# A minibinder interface on Triatominae MIX23

## The target and its site

The target is Protein MIX23 from Triatominae, and the sequence used may represent one domain of it. The binder is a helical minibinder of 70 residues. All structures and binding outcomes described here are computational predictions, not measurements.

Target sequence: MECGDFLEFQDILKKMRDVDDKIVYALNASVPSPSFRSEINPTQTCEELYNKLQENHDDREKSIRNCIFNTADKIRGLKEKRASGDVDLSVAKLLNQEQTKLRLLKSELNVEEVVRNRSLKLYYERCRGFYKPKNWNLK

Starting binder sequence: SMTKIILAIPSILQALAASGILRNRERAERRAIRALRAQVKKLPPAERRLYRRFRRKIEQAIRSLIKSLQ

Modelled complex:
Amino acid sequence: MECGDFLEFQDILKKMRDVDDKIVYALNASVPSPSFRSEINPTQTCEELYNKLQENHDDREKSIRNCIFNTADKIRGLKEKRASGDVDLSVAKLLNQEQTKLRLLKSELNVEEVVRNRSLKLYYERCRGFYKPKNWNLK
Amino acid sequence: SMTKIILAIPSILQALAASGILRNRERAERRAIRALRAQVKKLPPAERRLYRRFRRKIEQAIRSLIKSLQ
């Protein structure tokens, strides 16, 4: 997932978050027959689902943090150009754009923590009778 | 056990989301089912027989998930 166009980056994050929520719901509701359910190991499935949800959150967080780092580095470069006396209007415009992007990216990091806690709550409601992770912590 | 087959679905859908293909419902459905079938081919015979037994139900569940992500 690339740190390019912020709106596209944000949309991909939203879709990936939605997938996590829908999968937790679907594992409990969308498989219709008792004979199908009897072929599922619920403890193993819940254990592996927990690990997958944590991995997905960690991957999204890493992507957001990488984008924050790259954007902050761009801002540093643009501030150096301005400090050297470069009064070109394009530098001022780019600096404003990158500062706005950085603020929104930091907000996306906060959103990711909220989503993680919501996904874990949904997970717990579905899996509490089958598997309790060793490092269970809801924020 | 169906557990390995069911757990492949989250990974497939995450990959489709990350690539942006979930925006196109029909393409996403085809890609998801193709990817699942490819993973099932690598499983032991018992799991492959379970997939064949429940194929229509599993694939319909995938289509419903993708529809709900639109």

The site comprises a helical stretch of the target bearing M16, V19, I23 and L27, a partly looped segment around F36, and a helix presenting T45, E48 and K52. The starting binder meets it mainly through helices 1 and 3. Each candidate is made from, and compared with, the working design, meaning the best design up to that point. Mutations always refer to the binder.

## The binder loop and the surface around target F36

The first candidate carries I21G, and predicted binding is essentially unchanged. Position 21 lies in a binder loop, where neither isoleucine nor glycine makes lasting contact with the target, so the side chain appears to contribute little. The starting sequence remains the working design.

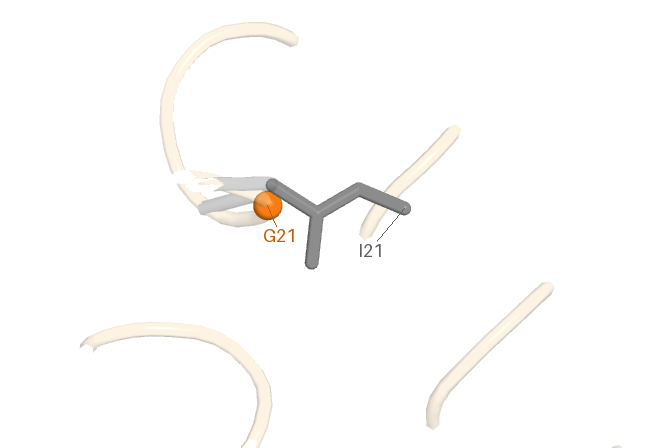
I21G has no target residue near enough to draw; in the close-ups, the old side chain is gray, the new one orange and target residues blue. In every panel, a dashed line is a polar contact in that particular model; the text follows the consensus of the predictions, so the two can differ.

With F54V, in helix 3, computed binding goes down. The phenylalanine rests against target S35 and F36, whereas valine reaches only F36. A short, branched side chain probably covers this surface less well than a ring. The mutation is not kept.

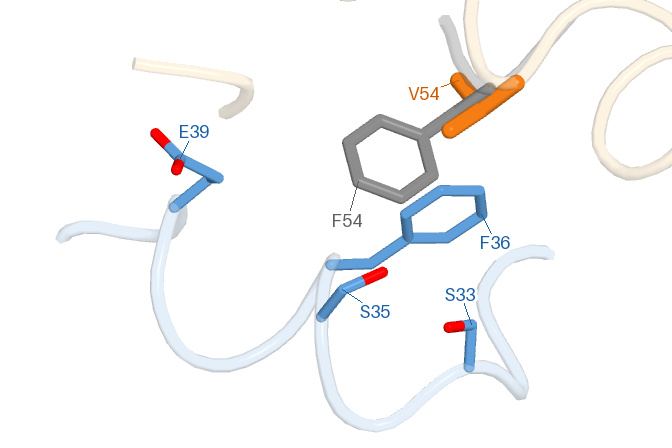
F54V is shown with target S33, S35, F36 and E39.

I58V, one turn further along helix 3, is computed to be favorable. Both side chains pack against target F36, and elsewhere binder T3 loses its hydrogen bond to target T45. These contacts do not explain the gain. The candidate becomes the working design.

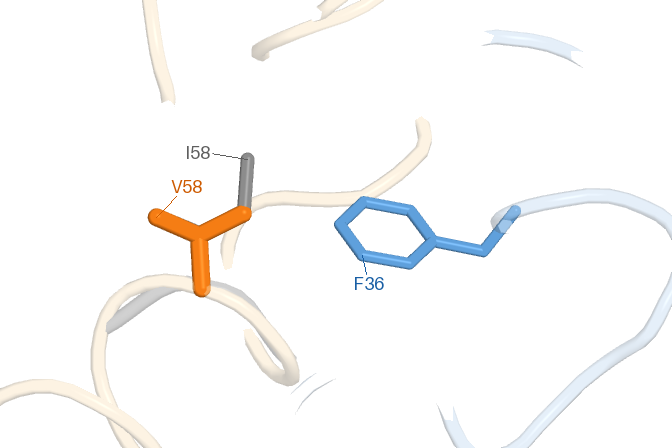
I58V is shown beside target F36.

## The binder's terminal regions and the target's first helical stretch

Combining M2F and L7M in helix 1 sharply reduces predicted binding. In the working design, M2 lies against target F36 and E39 and shares a backbone hydrogen bond with E39, while L7 contacts target T45, E48 and K52. The candidate yields no reliable binding arrangement, so its contacts cannot be assessed and neither mutation can be singled out. Both are discarded.

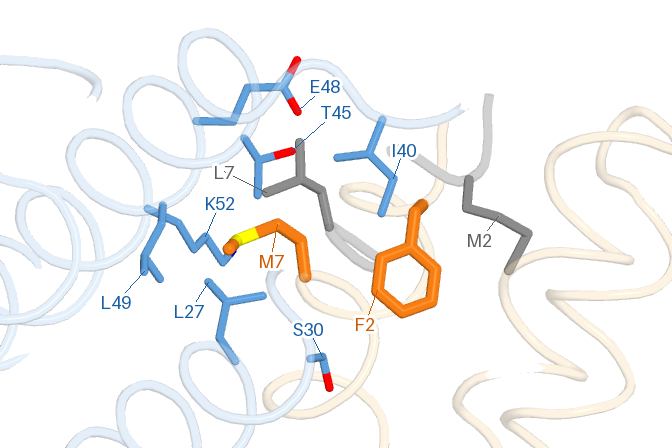
L7M and M2F are shown with target L27, S30, I40, T45, E48, L49 and K52.

Predicted binding is improved by A61F in helix 3. Alanine makes no persistent target contact, but the phenylalanine reaches target I23 and A26, plausibly covering nonpolar surface that was left open. Helix 1 also adjusts: binder I6 gains target I23 and binder T3 recovers its hydrogen bond to target T45, while binder M2 loses target E39. A61F joins I58V in the working design.

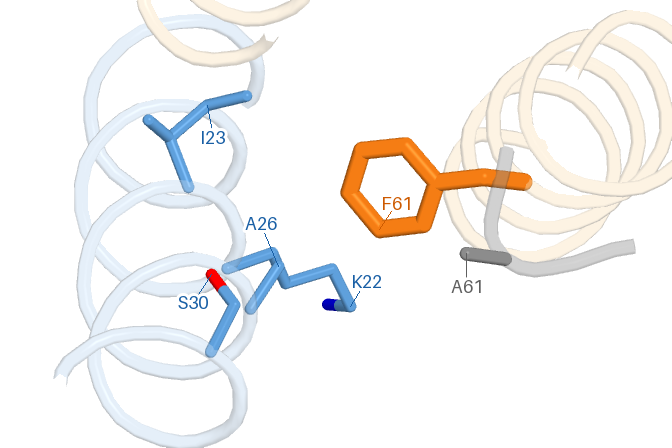
A61F is shown with target K22, I23, A26 and S30.

For L22Y together with L69E, computed binding drops steeply. Binder L22, in the loop, packs on target K15, a contact that tyrosine does not maintain. Binder L69, at the end of helix 3, packs on target K15 and V19 and forms a backbone hydrogen bond to K15. Glutamate gives these up for a salt bridge with target K22, and the binder shifts position. The new charge pair evidently does not offset the combined losses, and neither mutation is retained.

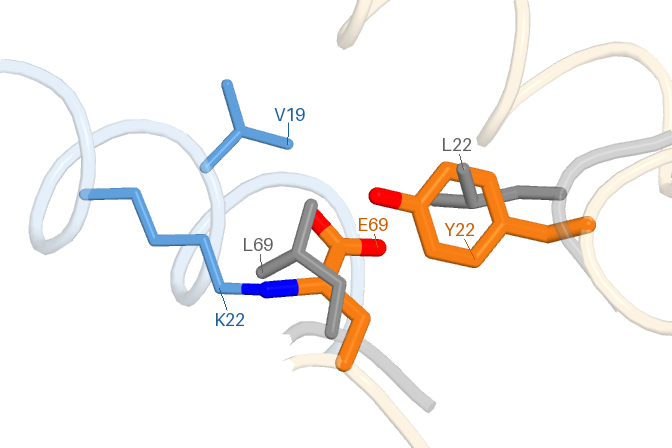
L69E and L22Y are shown with target V19 and K22, with the old binder superposed on the new pose.

The pair A17S and S68I is computed to be strongly unfavorable. In helix 1, A17 packs on target I12, whereas serine only grazes I12, K15 and V19. In helix 3, isoleucine turns the faint contact of S68 with target D18 and K22 into packing on K22. A hydroxyl may suit the nonpolar surroundings of position 17 poorly, but the two effects are not separated. The working design is unaltered.

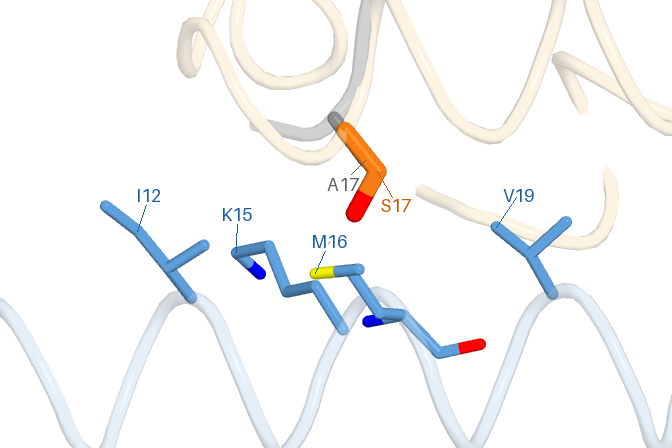
A17S is shown with target I12, K15, M16 and V19, with the old binder superposed on the new pose.

## Position 54 and the N-terminal half of helix 1

F54H leaves predicted binding about where it was. In the current working design, F54 has no stable target contact, and histidine adds packing on target E39 without evident benefit. Given the earlier valine result, a flat ring may matter more here than strong hydrophobicity, although the two candidates have different backgrounds. Phenylalanine stays.

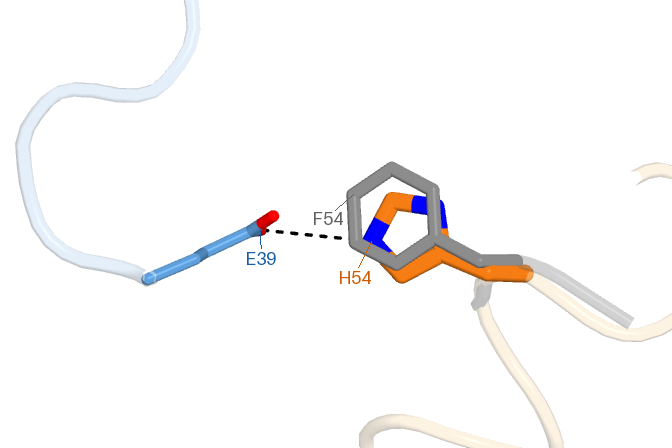
F54H is shown beside target E39.

With I6G, predicted binding is greatly reduced. The isoleucine packs against target I23 and L27, and without it no dependable pose emerges. Glycine both removes a hydrophobic side chain and tends to destabilize helices, either of which could account for the result. I6 is retained.

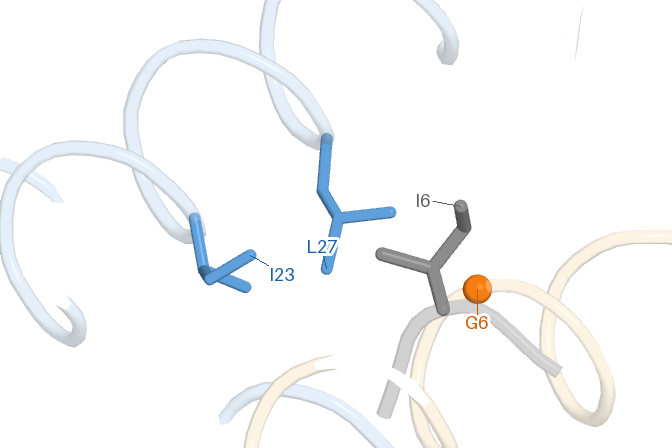
I6G is shown with target I23 and L27.

Computed binding falls markedly with L7F. The leucine sits among target L27, E48, L49 and K52. Phenylalanine keeps these neighbors and adds target I23, but binder F61 loses its own contact with I23. The larger ring may crowd a space that suits leucine, which illustrates that touching more residues need not mean fitting better. The mutation is dropped.

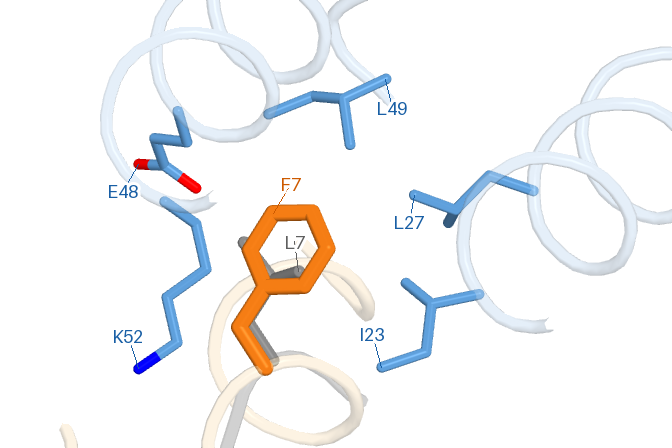
L7F is shown with target I23, L27, E48, L49 and K52.

The candidate bearing L7D and A17K is also computed to be highly unfavorable. It replaces the packing of L7 around target L27 and L49, and of A17 on target I12, with charged side chains, and no credible complex is obtained. Aspartate would lie near target E48 and lysine near target K15, so repulsion and charge burial are possible causes at either position. Neither mutation is carried forward.

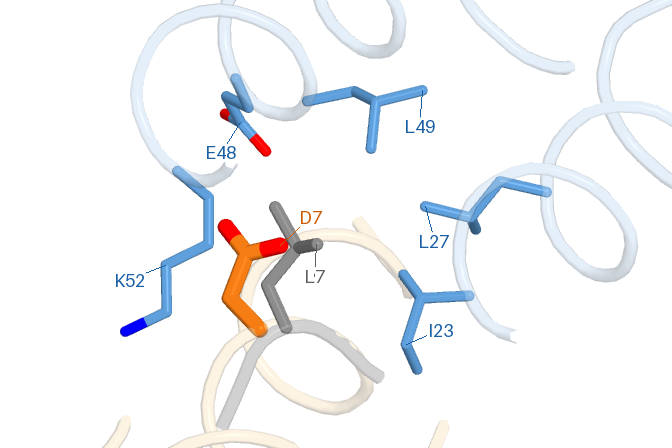
L7D is shown with target I23, L27, E48, L49 and K52, with the variant superposed on the earlier design's pose.

K4W reduces predicted binding. The lysine only brushes target E48, and tryptophan finds no consistent partner. Nearby, binder T3 loses target T45 and E48 and instead hydrogen-bonds to the backbone of target N41, while binder M2 regains target E39. This rearrangement, or the loss of a positive charge near E48, may underlie the decline. K4 remains in the working design.

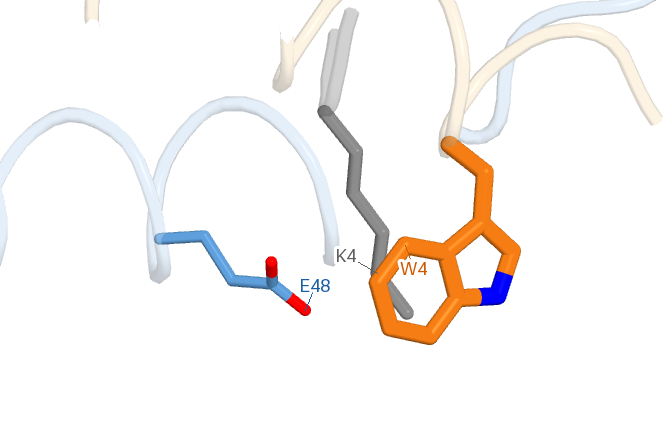
K4W is shown beside target E48.

When T3K is paired with L69F, computed binding goes down substantially. T3 hydrogen-bonds to target T45 and packs on T45 and E48; lysine touches target E39 and T45 but lacks the hydrogen bond. At position 69, phenylalanine preserves the leucine's contacts and extends to target I12 and M16, while binder A17 loses I12. Either the lost polar contact or crowding by the ring could be responsible, and both mutations are set aside.

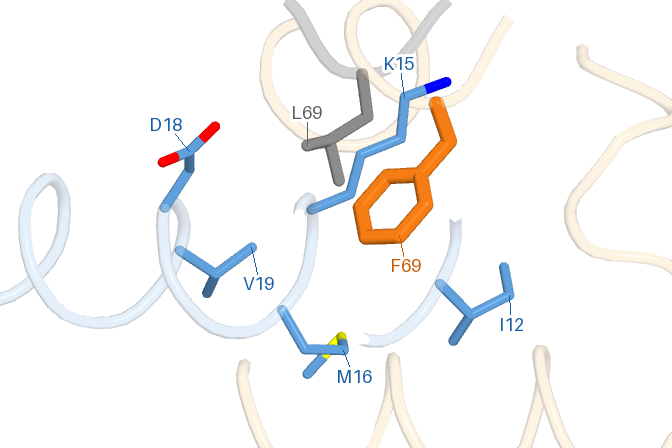
L69F is shown with target I12, K15, M16, D18 and V19.

L7N causes a large reduction in predicted binding. Asparagine contacts target T45 and hydrogen-bonds to E48, but no longer reaches L27, L49 or K52. Binder I6 also loses target I23. Together with the other substitutions here, this suggests that position 7 depends on both nonpolar character and the shape of leucine, which is kept.

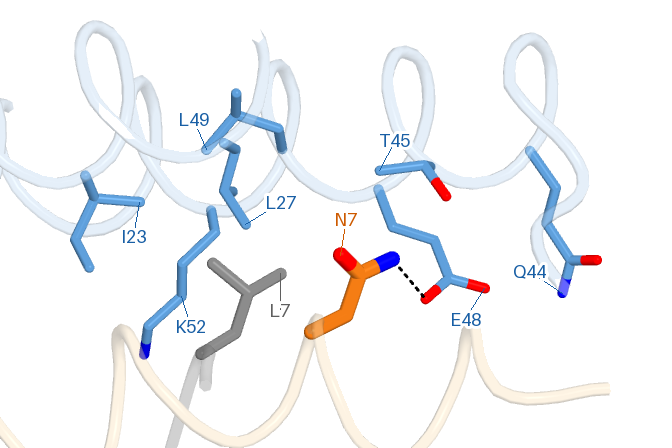
L7N is shown with target I23, L27, Q44, T45, E48, L49 and K52.

## The central faces of helices 1 and 3

With P10I and K57D together, computed binding goes up. In helix 1, proline packs on target V19 and I23, whereas isoleucine contacts I23 and K52 and restores a backbone amide that may regularize the helix. In helix 3, K57 has no sustained target contact, but aspartate packs on target P32 and F36 and hydrogen-bonds to S33. Elsewhere, binder S1 gains a hydrogen bond to target Q44 and binder M2 returns to target E39, although binder L7 loses target L27 and L49. The gain cannot be assigned to either mutation alone, and both enter the working design.

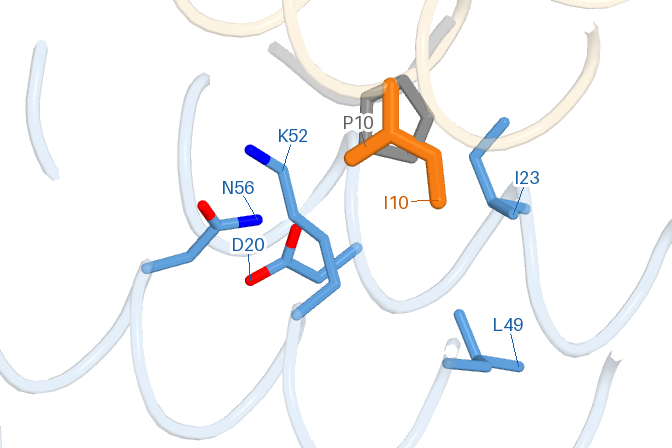
P10I is shown with target D20, I23, L49, K52 and N56, with the old binder superposed on the new pose.

F61Q is computed to be unfavorable. The ring now lies against target A26, V31 and P32, whereas glutamine makes only glancing contact with A26 and S30. The hydrogen bond from binder D57 to target S33 is lost as well. Since phenylalanine also outperforms alanine, this patch appears to prefer a large nonpolar side chain, and F61 stays.

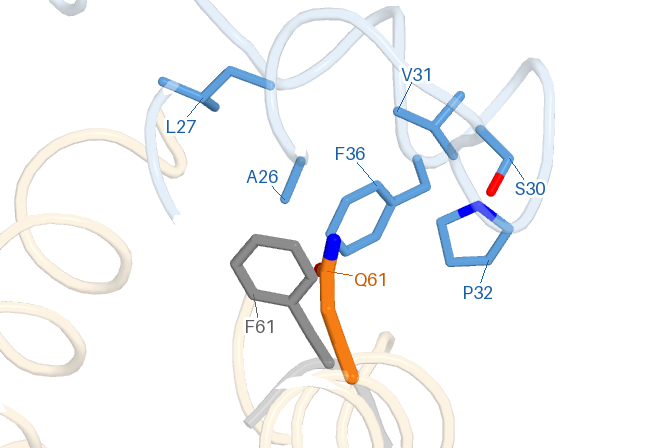
F61Q is shown with target A26, L27, S30, V31, P32 and F36.

Predicted binding is severely reduced by L65D in helix 3. Leucine packs on target K22 and I23, while aspartate keeps only K22 and forms no salt bridge with it. The salt bridge between binder R23 and target D11 also disappears. Despite the neighboring lysine, this position seems to need hydrophobic packing, and the mutation is not adopted.

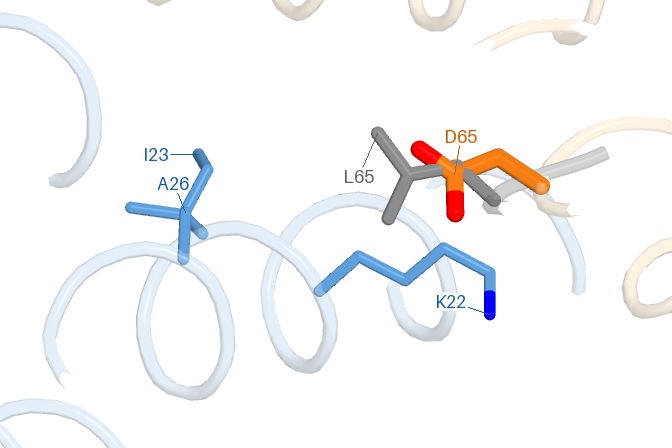
L65D is shown with target K22, I23 and A26.

## The complete interface

The best design overall carries P10I, K57D, I58V and A61F. Its predicted binding is much improved over the start, and its interface is modelled with confidence.

Final binder sequence: SMTKIILAIISILQALAASGILRNRERAERRAIRALRAQVKKLPPAERRLYRRFRRDVEQFIRSLIKSLQ

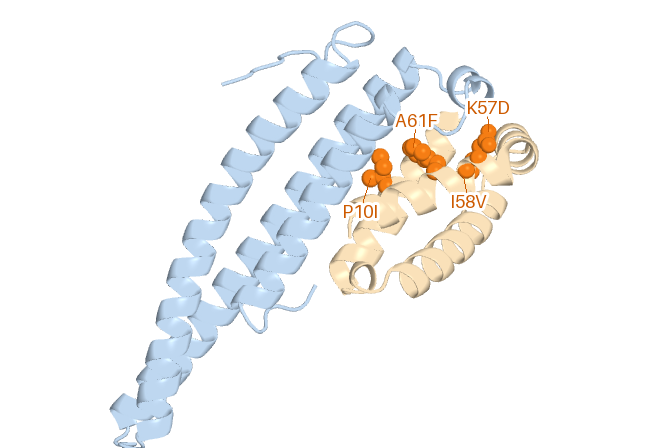
The final complex is shown with the target in pale blue, the binder in pale orange and side chains that differ from the start as orange spheres.

The predictions favor a nonpolar binder face over the target surface running from I23 and L27 to P32. The clearest preferences are isoleucine at binder position 6, leucine at 7 and 65, and a large hydrophobic ring at 61. Beside target F36, they favor valine over isoleucine at 58 and a ring at 54. Binder I10 and D57 are supported as a pair, while M2, T3, A17 and L69 are worth preserving on the weaker evidence of paired mutations.

Polar contacts border this face in the model: binder T3 with target T45, binder S11 with target K52, binder Q14 with target D20, binder R23 with target D11, and binder R53 with target E39. Most of these are not tested directly. The predictions argue against glycine at binder position 6, tryptophan at 4, an aromatic ring at 7, and polar or charged replacements at 7, 61 and 65, even where a nearby target side chain offers a possible partner.